Q: What is the target, and where does the binder sit?

A: It is a DRTGG domain-containing protein from Clostridia. The binder, a nanobody, is modelled against a site made of helices and neighbouring loops. All structures, and all verdicts on whether binding rises, falls or holds, are computed rather than measured.

Q: Here is the target sequence: MTIRQIASILEAEICVPGPDLDQEIAIAYASDMMADVLAFAVPGCALITGLRSQQVIRSAELKDLACIIFSRGKVPDSGMIDLARDCGMSIMYTKLPMFTTSGILYEHGIRGVKASD

And here is the starting binder: EVQLLESGGGEVQPGGSLRLSCAASGFIYNIFRESWYRQAPGKQREWVSTIARNGILVYAESVKGRFTISRDNAKNTLYLQMSSLRAEDTAVYYCAKYATYKPGDPVILLGYWGQGTLVTVKP

Predicted starting complex, target first:
């Protein structure tokens, strides 16, 4: 499922399109704790979060994530948008809460990261 | 109470085609998305295809290029055109429609499901 299709299924607003809206997403990670994102998220995944902070953009860049989906209508501010644009990070927001957002993506074939052994 | 009714299932040879239909017994307000699922005997239900509210079409990888989801708003009917059918497509096919409980309330989703229609692709 592409970033463009994810936005449609979640009725999300794309704030920064990033370099390729037709990039395929197979894995998502949902967390409000950036320490967990840095530890467990994988390159090319989508991040689902309710944390509205520039730290989210920086953590996603460090992990080479494909896009960020802000849940519960957490609209990125202008500073977050400028940072995402500067680093080529795709960002969107949806009115859906985190669990519902994650469940919809899971129903459409997106999976989570594997637990650490 | 609105009910969904699937039809168009049956037996078909490998490489054959079928068209599934999903009719609603009444009007569903605030439809968020419409989907097809299937369940083979002894397996978990799997997602097949979705129409988003804005008309974007999404397909599971296993059916891309072979199945086409469509909607006829005048007939209030959801369709699944299946072609190039394979033995692994044998399943009970369900339509599902998801709506918000009230206008402007994206948090509460109401799921409507049909009873299913059996598709059998001969070995």
């Amino acid at each position: 499922m592409t970033i463009r299709q994810i936005a449609s299924i979640l009725e999300a607003e794309i704030c920064v399109p990033g370099p390729d809206l037709d990039q395929e997403i197979a894995i998502a990670y949902a967390s409000d704790m950036m320490a967990d994102v840095l530890a467990f998220a994988v390159p090319g995944c989508a991040l689902i979060t309710g944390l509205r902070s520039q730290q989210v953009i920086r953590s996603a860049e460090l992990k080479d994530l494909a896009c960020i989906i802000f849940s519960r209508g957490k609209v990125p501010d202008s500073g977050m948008i400028d940072l995402a644009r500067d680093c080529g990070m795709s960002i969107m927001y949806t009115k859906l809460p985190m669990f519902t957002t994650s469940g919809i993506l899971y129903e459409h074939g997106i999976r989570g990261v594997k637990a650490s052994d | 109470e609105v009910q969904l009714l699937e039809s168009g299932g049956g037996e078909v040879q490998p490489g054959g085609s079928l068209r599934l239909s999903c009719a609603a017994s009444g009007f569903i307000y605030n439809i968020f998305r419409e989907s097809w699922y299937r369940q083979a005997p002894g397996k978990q239900r799997e997602w097949v295809s979705t129409i988003a509210r804005n008309g974007i079409l999404v397909y599971a990888e296993s059916v891309k290029g072979r199945f086409t989801i469509s909607r006829d708003n005048a007939k209030n009917t959801l369709y699944l055109q299946m072609s190039s059918l394979r033995a692994e497509d044998t399943a009970v096919y369900y339509c599902a429609k998801y709506a918000t409980y009230k206008p402007g309330d994206p948090v509460i989703l109401l799921g409507y499901w049909g009873q299913g229609t059996l598709v059998t692709v001969k070995p």

How do they meet?

A: In the binder's CDR1, F32 rests against target E11, L96 and I104, while R33 pairs with target E107. CDR2 covers target M1, Q5, S8, I9 and E11 and reaches H108, which the binder's framework residue W47 also touches. In CDR3, P106 meets target K95. This design is the first running best.

Q: Briefly, what does Y to R at position 98 of the binder do to predicted binding?

A: It impairs it severely. Y98, in CDR3, only grazes target E107, and with arginine there is no reliable pose. Binder R33 already pairs with that glutamate, so a second positive charge nearby may be unwelcome.

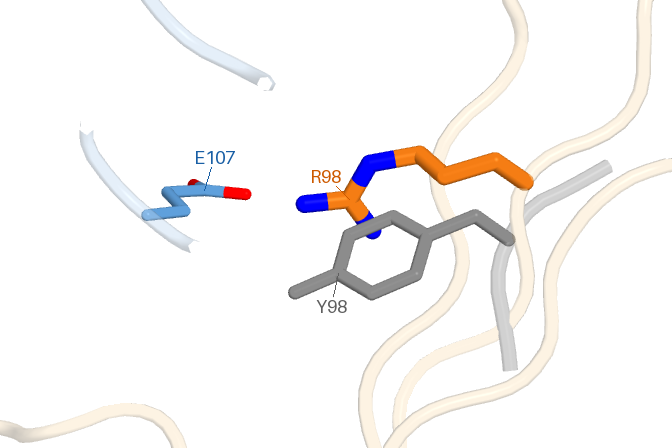
Y to R at position 98 is shown near target E107, with the old side chain gray, the new one orange and the target residue blue. Dashes in these pictures mark polar contacts in a single prediction; the text follows the consensus of the predictions, so the two can differ.

Q: True or false: with R to Y at position 53, the design is predicted to bind less well than the running best.

A: True, far less well. R53, in CDR2, lies against target E11 and forms a salt bridge with it. The tyrosine design cannot be placed with confidence, plausibly because a neutral ring cannot replace that charge pair.

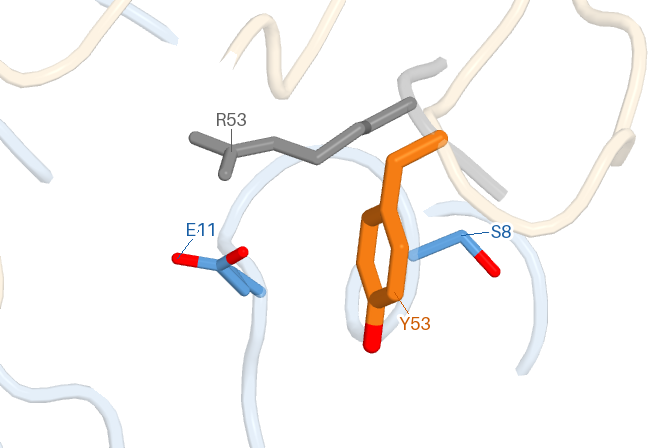
R to Y at position 53 is shown with target S8 and E11.

Q: Is the design with T to N at position 50 predicted to be the better binder?

A: No, it is predicted much worse. T50, in CDR2, touches target I9 and hydrogen-bonds to target H108, whereas asparagine leaves the pose uncertain. Threonine offers a methyl and a hydroxyl in little space, a fit the longer, more polar amide may miss.

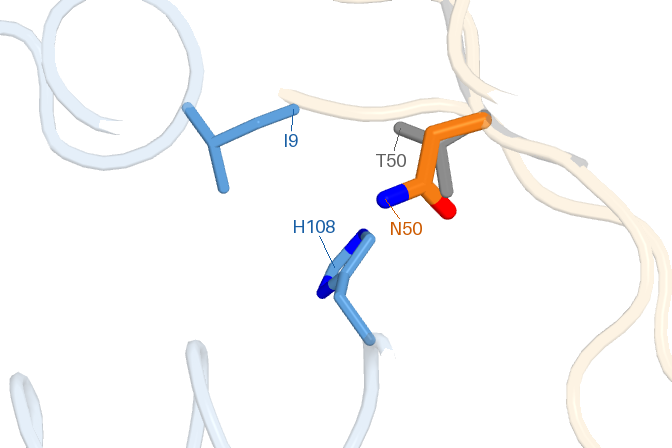
T to N at position 50 is laid onto the earlier design's pose, beside target I9 and H108.

Q: What is the net effect of F to W at position 32?

A: A net loss in predicted binding. F32 sits against target E11, L96 and I104, and no dependable pose emerges with tryptophan. The larger ring may fit this surface less well.

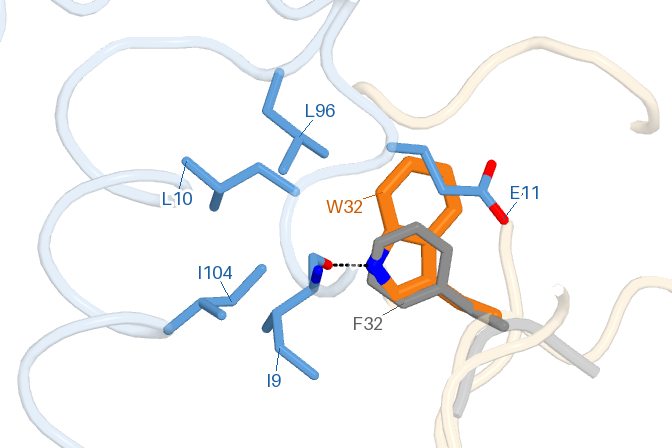
F to W at position 32 is shown among target I9, L10, E11, L96 and I104.

Q: Briefly, Y to D at position 98 and binding?

A: It is predicted to suffer greatly, so the starting design remains the running best. Tyrosine's faint contact with target E107 gives way to an uncertain pose. Aspartate would bring a negative charge near that glutamate, making repulsion a reasonable guess.

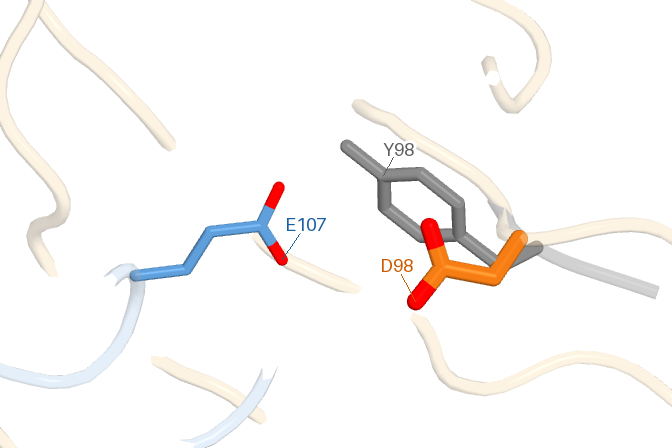
Y to D at position 98 is laid onto the earlier design's pose, near target E107.

Q: True or false: with R to L at position 33, the design no longer binds as well as the running best.

A: False; it is predicted to bind better, and becomes the running best. R33 forms a salt bridge with target E107 and leans on H108, while leucine settles against target I9 and I104. Covering these hydrophobic side chains apparently outweighs losing both the bridge and the contacts of binder A52 and N54 with target S8.

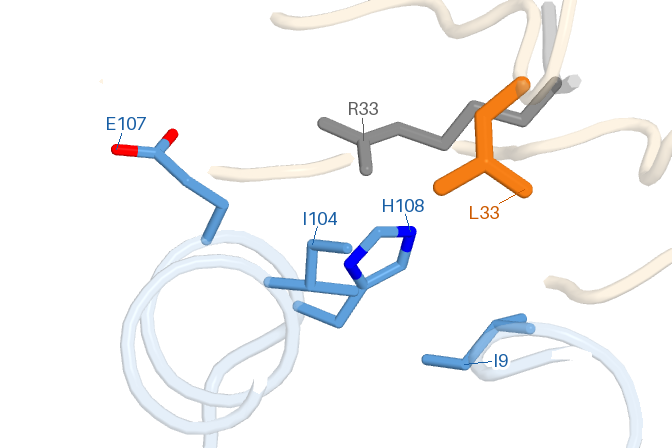
R to L at position 33 is shown with target I9, I104, E107 and H108.

Q: With L33 carried forward, is F to V at position 32 predicted to give a better binder?

A: No, a worse one. Phenylalanine here touches target E11 and L96, but valine keeps only E11. Binder P106 also loses target L96, though binder V107 gains target P97. Valine is probably too short to cover L96.

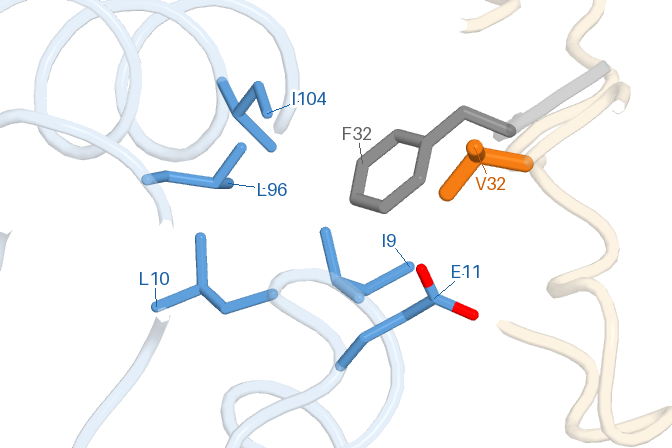
F to V at position 32 is shown among target I9, L10, E11, L96 and I104.

Q: What is the net effect of altering the running best with I to F at position 56?

A: Essentially none is predicted, so I56 stays. This CDR2 residue touches target S8, and phenylalanine adds target Q5. More hydrophobic surface against these polar residues seems to bring little.

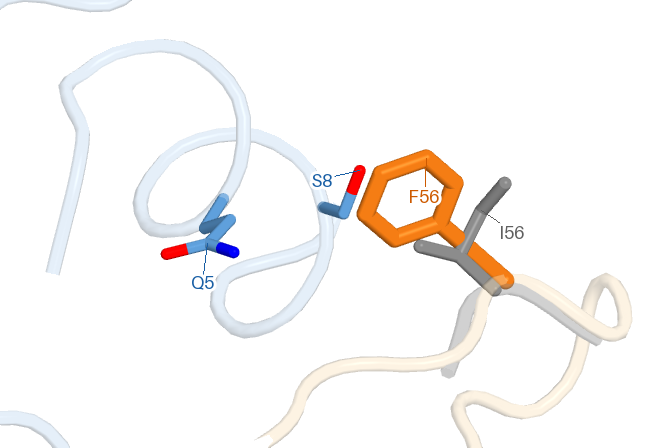
I to F at position 56 is shown with target Q5 and S8.

Q: Briefly, what does Y to R at position 98 do in the design carrying L33?

A: It improves predicted binding and is carried forward. Where tyrosine only brushes target E107, arginine forms a salt bridge. Binder A52 also regains its contact with target S8, and binder N54 its hydrogen bond to it. Only position 33 distinguishes this from the earlier R98 design, which suggests that E107 accommodates one arginine, while two crowd or repel each other.

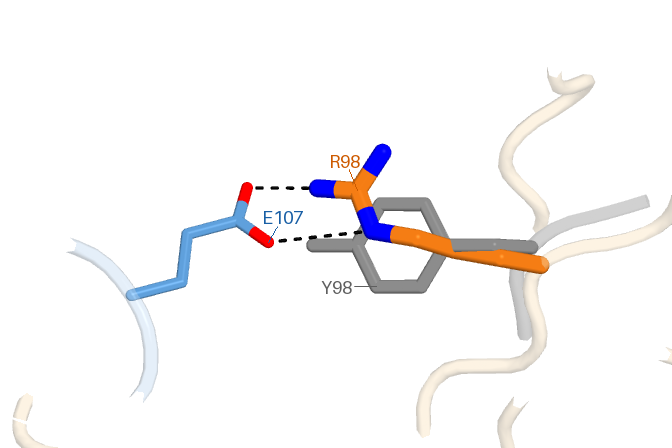
Y to R at position 98 is shown beside target E107.

Q: True or false: with L to I at position 109, the design falls behind the running best, which now has L33 and R98.

A: False; it is predicted to bind about as well, and L109 stays. This CDR3 leucine touches target L96 and T100, while isoleucine keeps only L96. Binder F32 trades target L10 for I104, binder T50 gains target I9, and binder G104 loses its backbone hydrogen bond to target K95. These changes seem to balance.

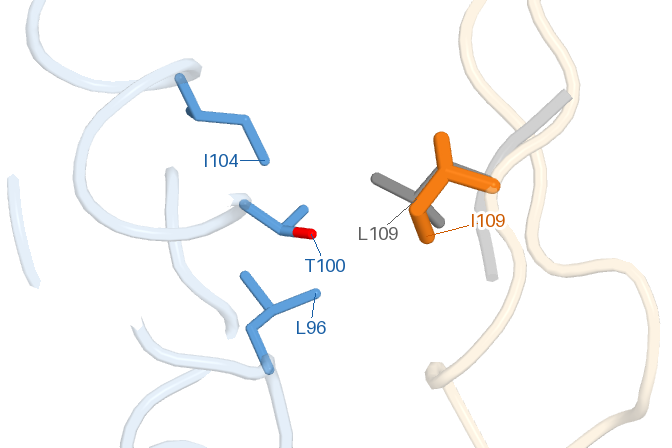
L to I at position 109 is shown with target L96, T100 and I104.

Q: Is the design with V to I at position 58 predicted to be the better binder?

A: No, it is predicted comparable, so V58 stays. This CDR2 valine touches target M1, Q5 and I9. Isoleucine keeps only Q5, and the bond from binder G104 to target K95 goes. The contacts do not explain why this costs so little.

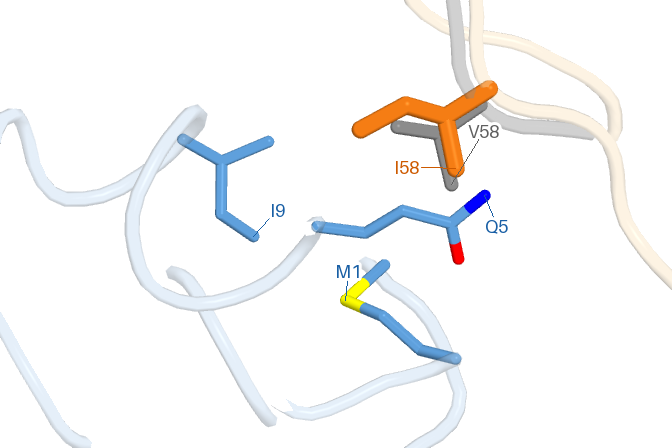
V to I at position 58 is shown with target M1, Q5 and I9.

Q: What is the net effect of I to R at position 31?

A: A large loss in predicted binding. Neither residue makes a steady target contact from this CDR1 position, yet the pose shifts. Binder G104 loses its bond to target K95, and binder P106 leaves target K95 and L96. The cause is presumably indirect, perhaps a change in how the loops are supported.

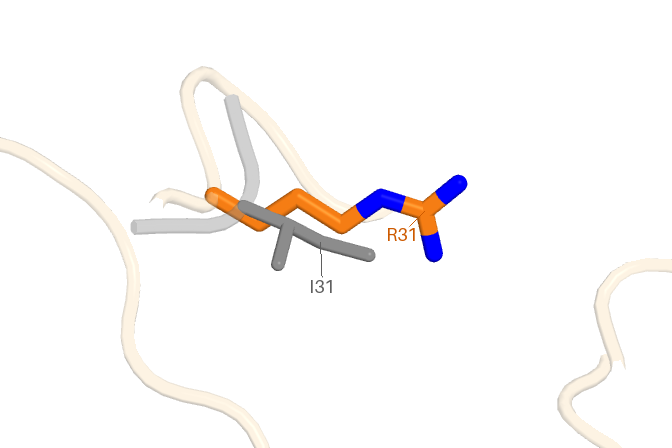
I to R at position 31 is shown, with no target residue close enough to draw.

Q: Briefly, V to T at position 58 and binding?

A: The mutation sharply impairs predicted binding. Threonine keeps target M1 and Q5 but loses I9. Binder A52 leaves target S8, binder G104 loses its bond to target K95, and binder F32 swaps target L10 for I104. Since isoleucine also loses I9 without a penalty, the likelier problem is a polar hydroxyl in a largely hydrophobic spot.

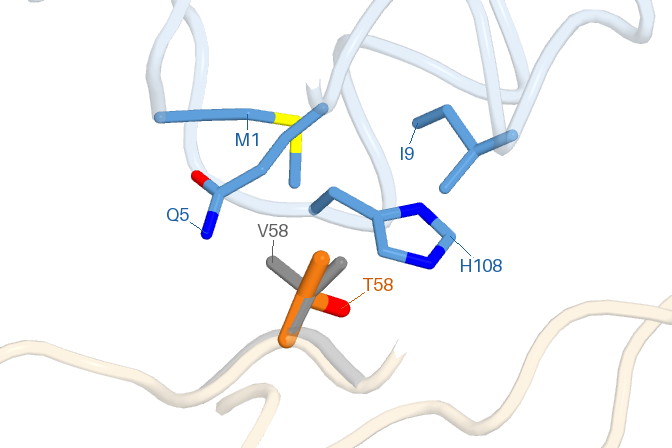
V to T at position 58 is shown with target M1, Q5, I9 and H108.

Q: True or false: with L33 and R98 in place, F to W at position 32 weakens binding.

A: True, the design is predicted to bind less well. Both rings touch target L10, E11 and L96. Binder T50 gains target I9 and binder G104 loses its bond to target K95, but both changes also occur harmlessly with I109. The contacts leave the loss unexplained, though excess bulk would fit both tryptophan designs.

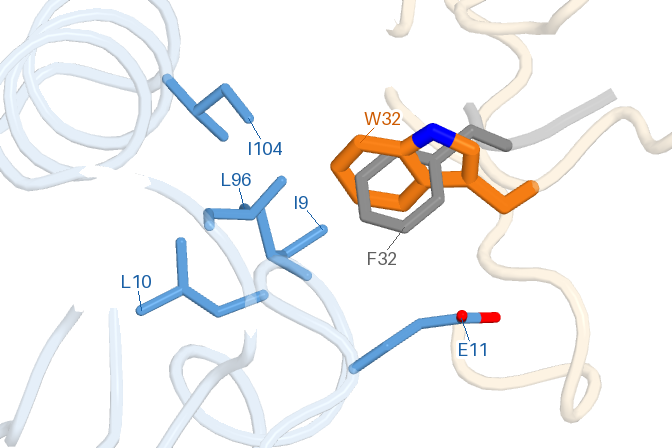
F to W at position 32 is shown among target I9, L10, E11, L96 and I104.

Q: Is S to E at position 35 predicted to make a better binder?

A: No, a far worse one. S35, in CDR1, makes only glancing contact with target H108, and the glutamate design has no trustworthy pose. There may be no room for a long, charged side chain.

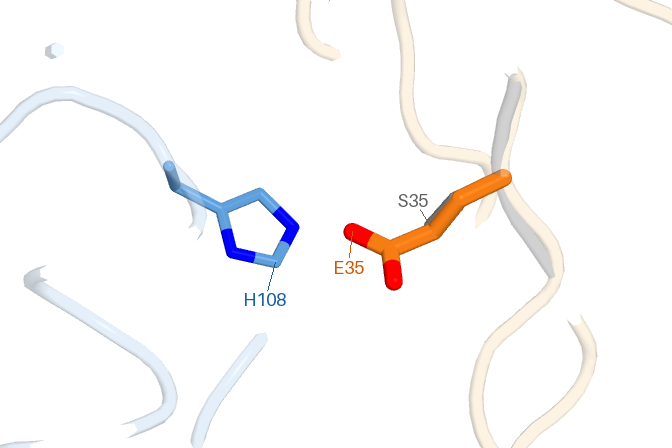
S to E at position 35 is laid onto the earlier design's pose, near target H108.

Q: What is the net effect of I to L at position 56?

A: No real change in predicted binding, so I56 stays. Leucine keeps the contact with target S8 and adds Q5, while binder T50 gains target I9. As with phenylalanine, the position seems tolerant of different hydrophobic shapes.

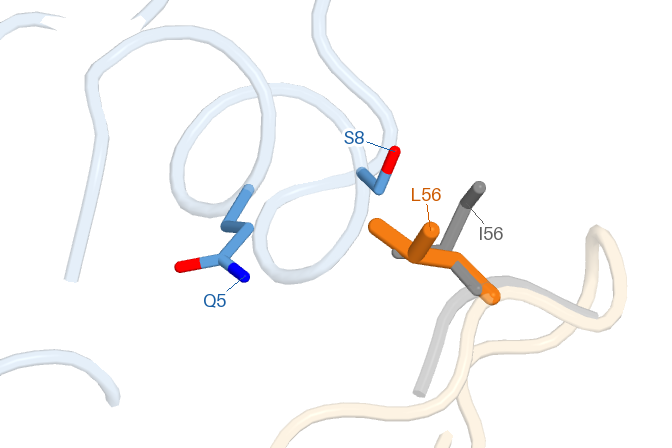
I to L at position 56 is shown with target Q5 and S8.

Q: Which design is best overall?

A: The one with R to L at position 33 and Y to R at position 98. It is predicted to bind far better than the start, with moderate confidence in its modelled interface. Its sequence is: EVQLLESGGGEVQPGGSLRLSCAASGFIYNIFLESWYRQAPGKQREWVSTIARNGILVYAESVKGRFTISRDNAKNTLYLQMSSLRAEDTAVYYCAKRATYKPGDPVILLGYWGQGTLVTVKP

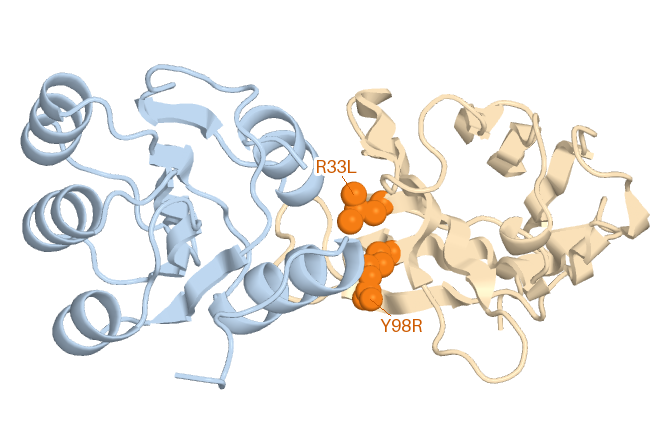
The whole final complex is shown with the target pale blue, the binder pale orange, and binder L33 and R98 as orange spheres.

Q: What does this target want from a binder?

A: The predictions favor leucine at binder position 33, against target I9 and I104, and arginines at 53 and 98, paired with target E11 and E107. They favor phenylalanine at 32 over valine or tryptophan, threonine at 50 to hydrogen-bond with target H108, and valine or isoleucine at 58. Positions 56 and 109 accept the hydrophobic alternatives tried.

They disfavor arginines at both 33 and 98, acidic residues at 35 or 98, tyrosine at 53, asparagine at 50 and threonine at 58. They also disfavor arginine at 31, even though that position makes no steady contact with the target.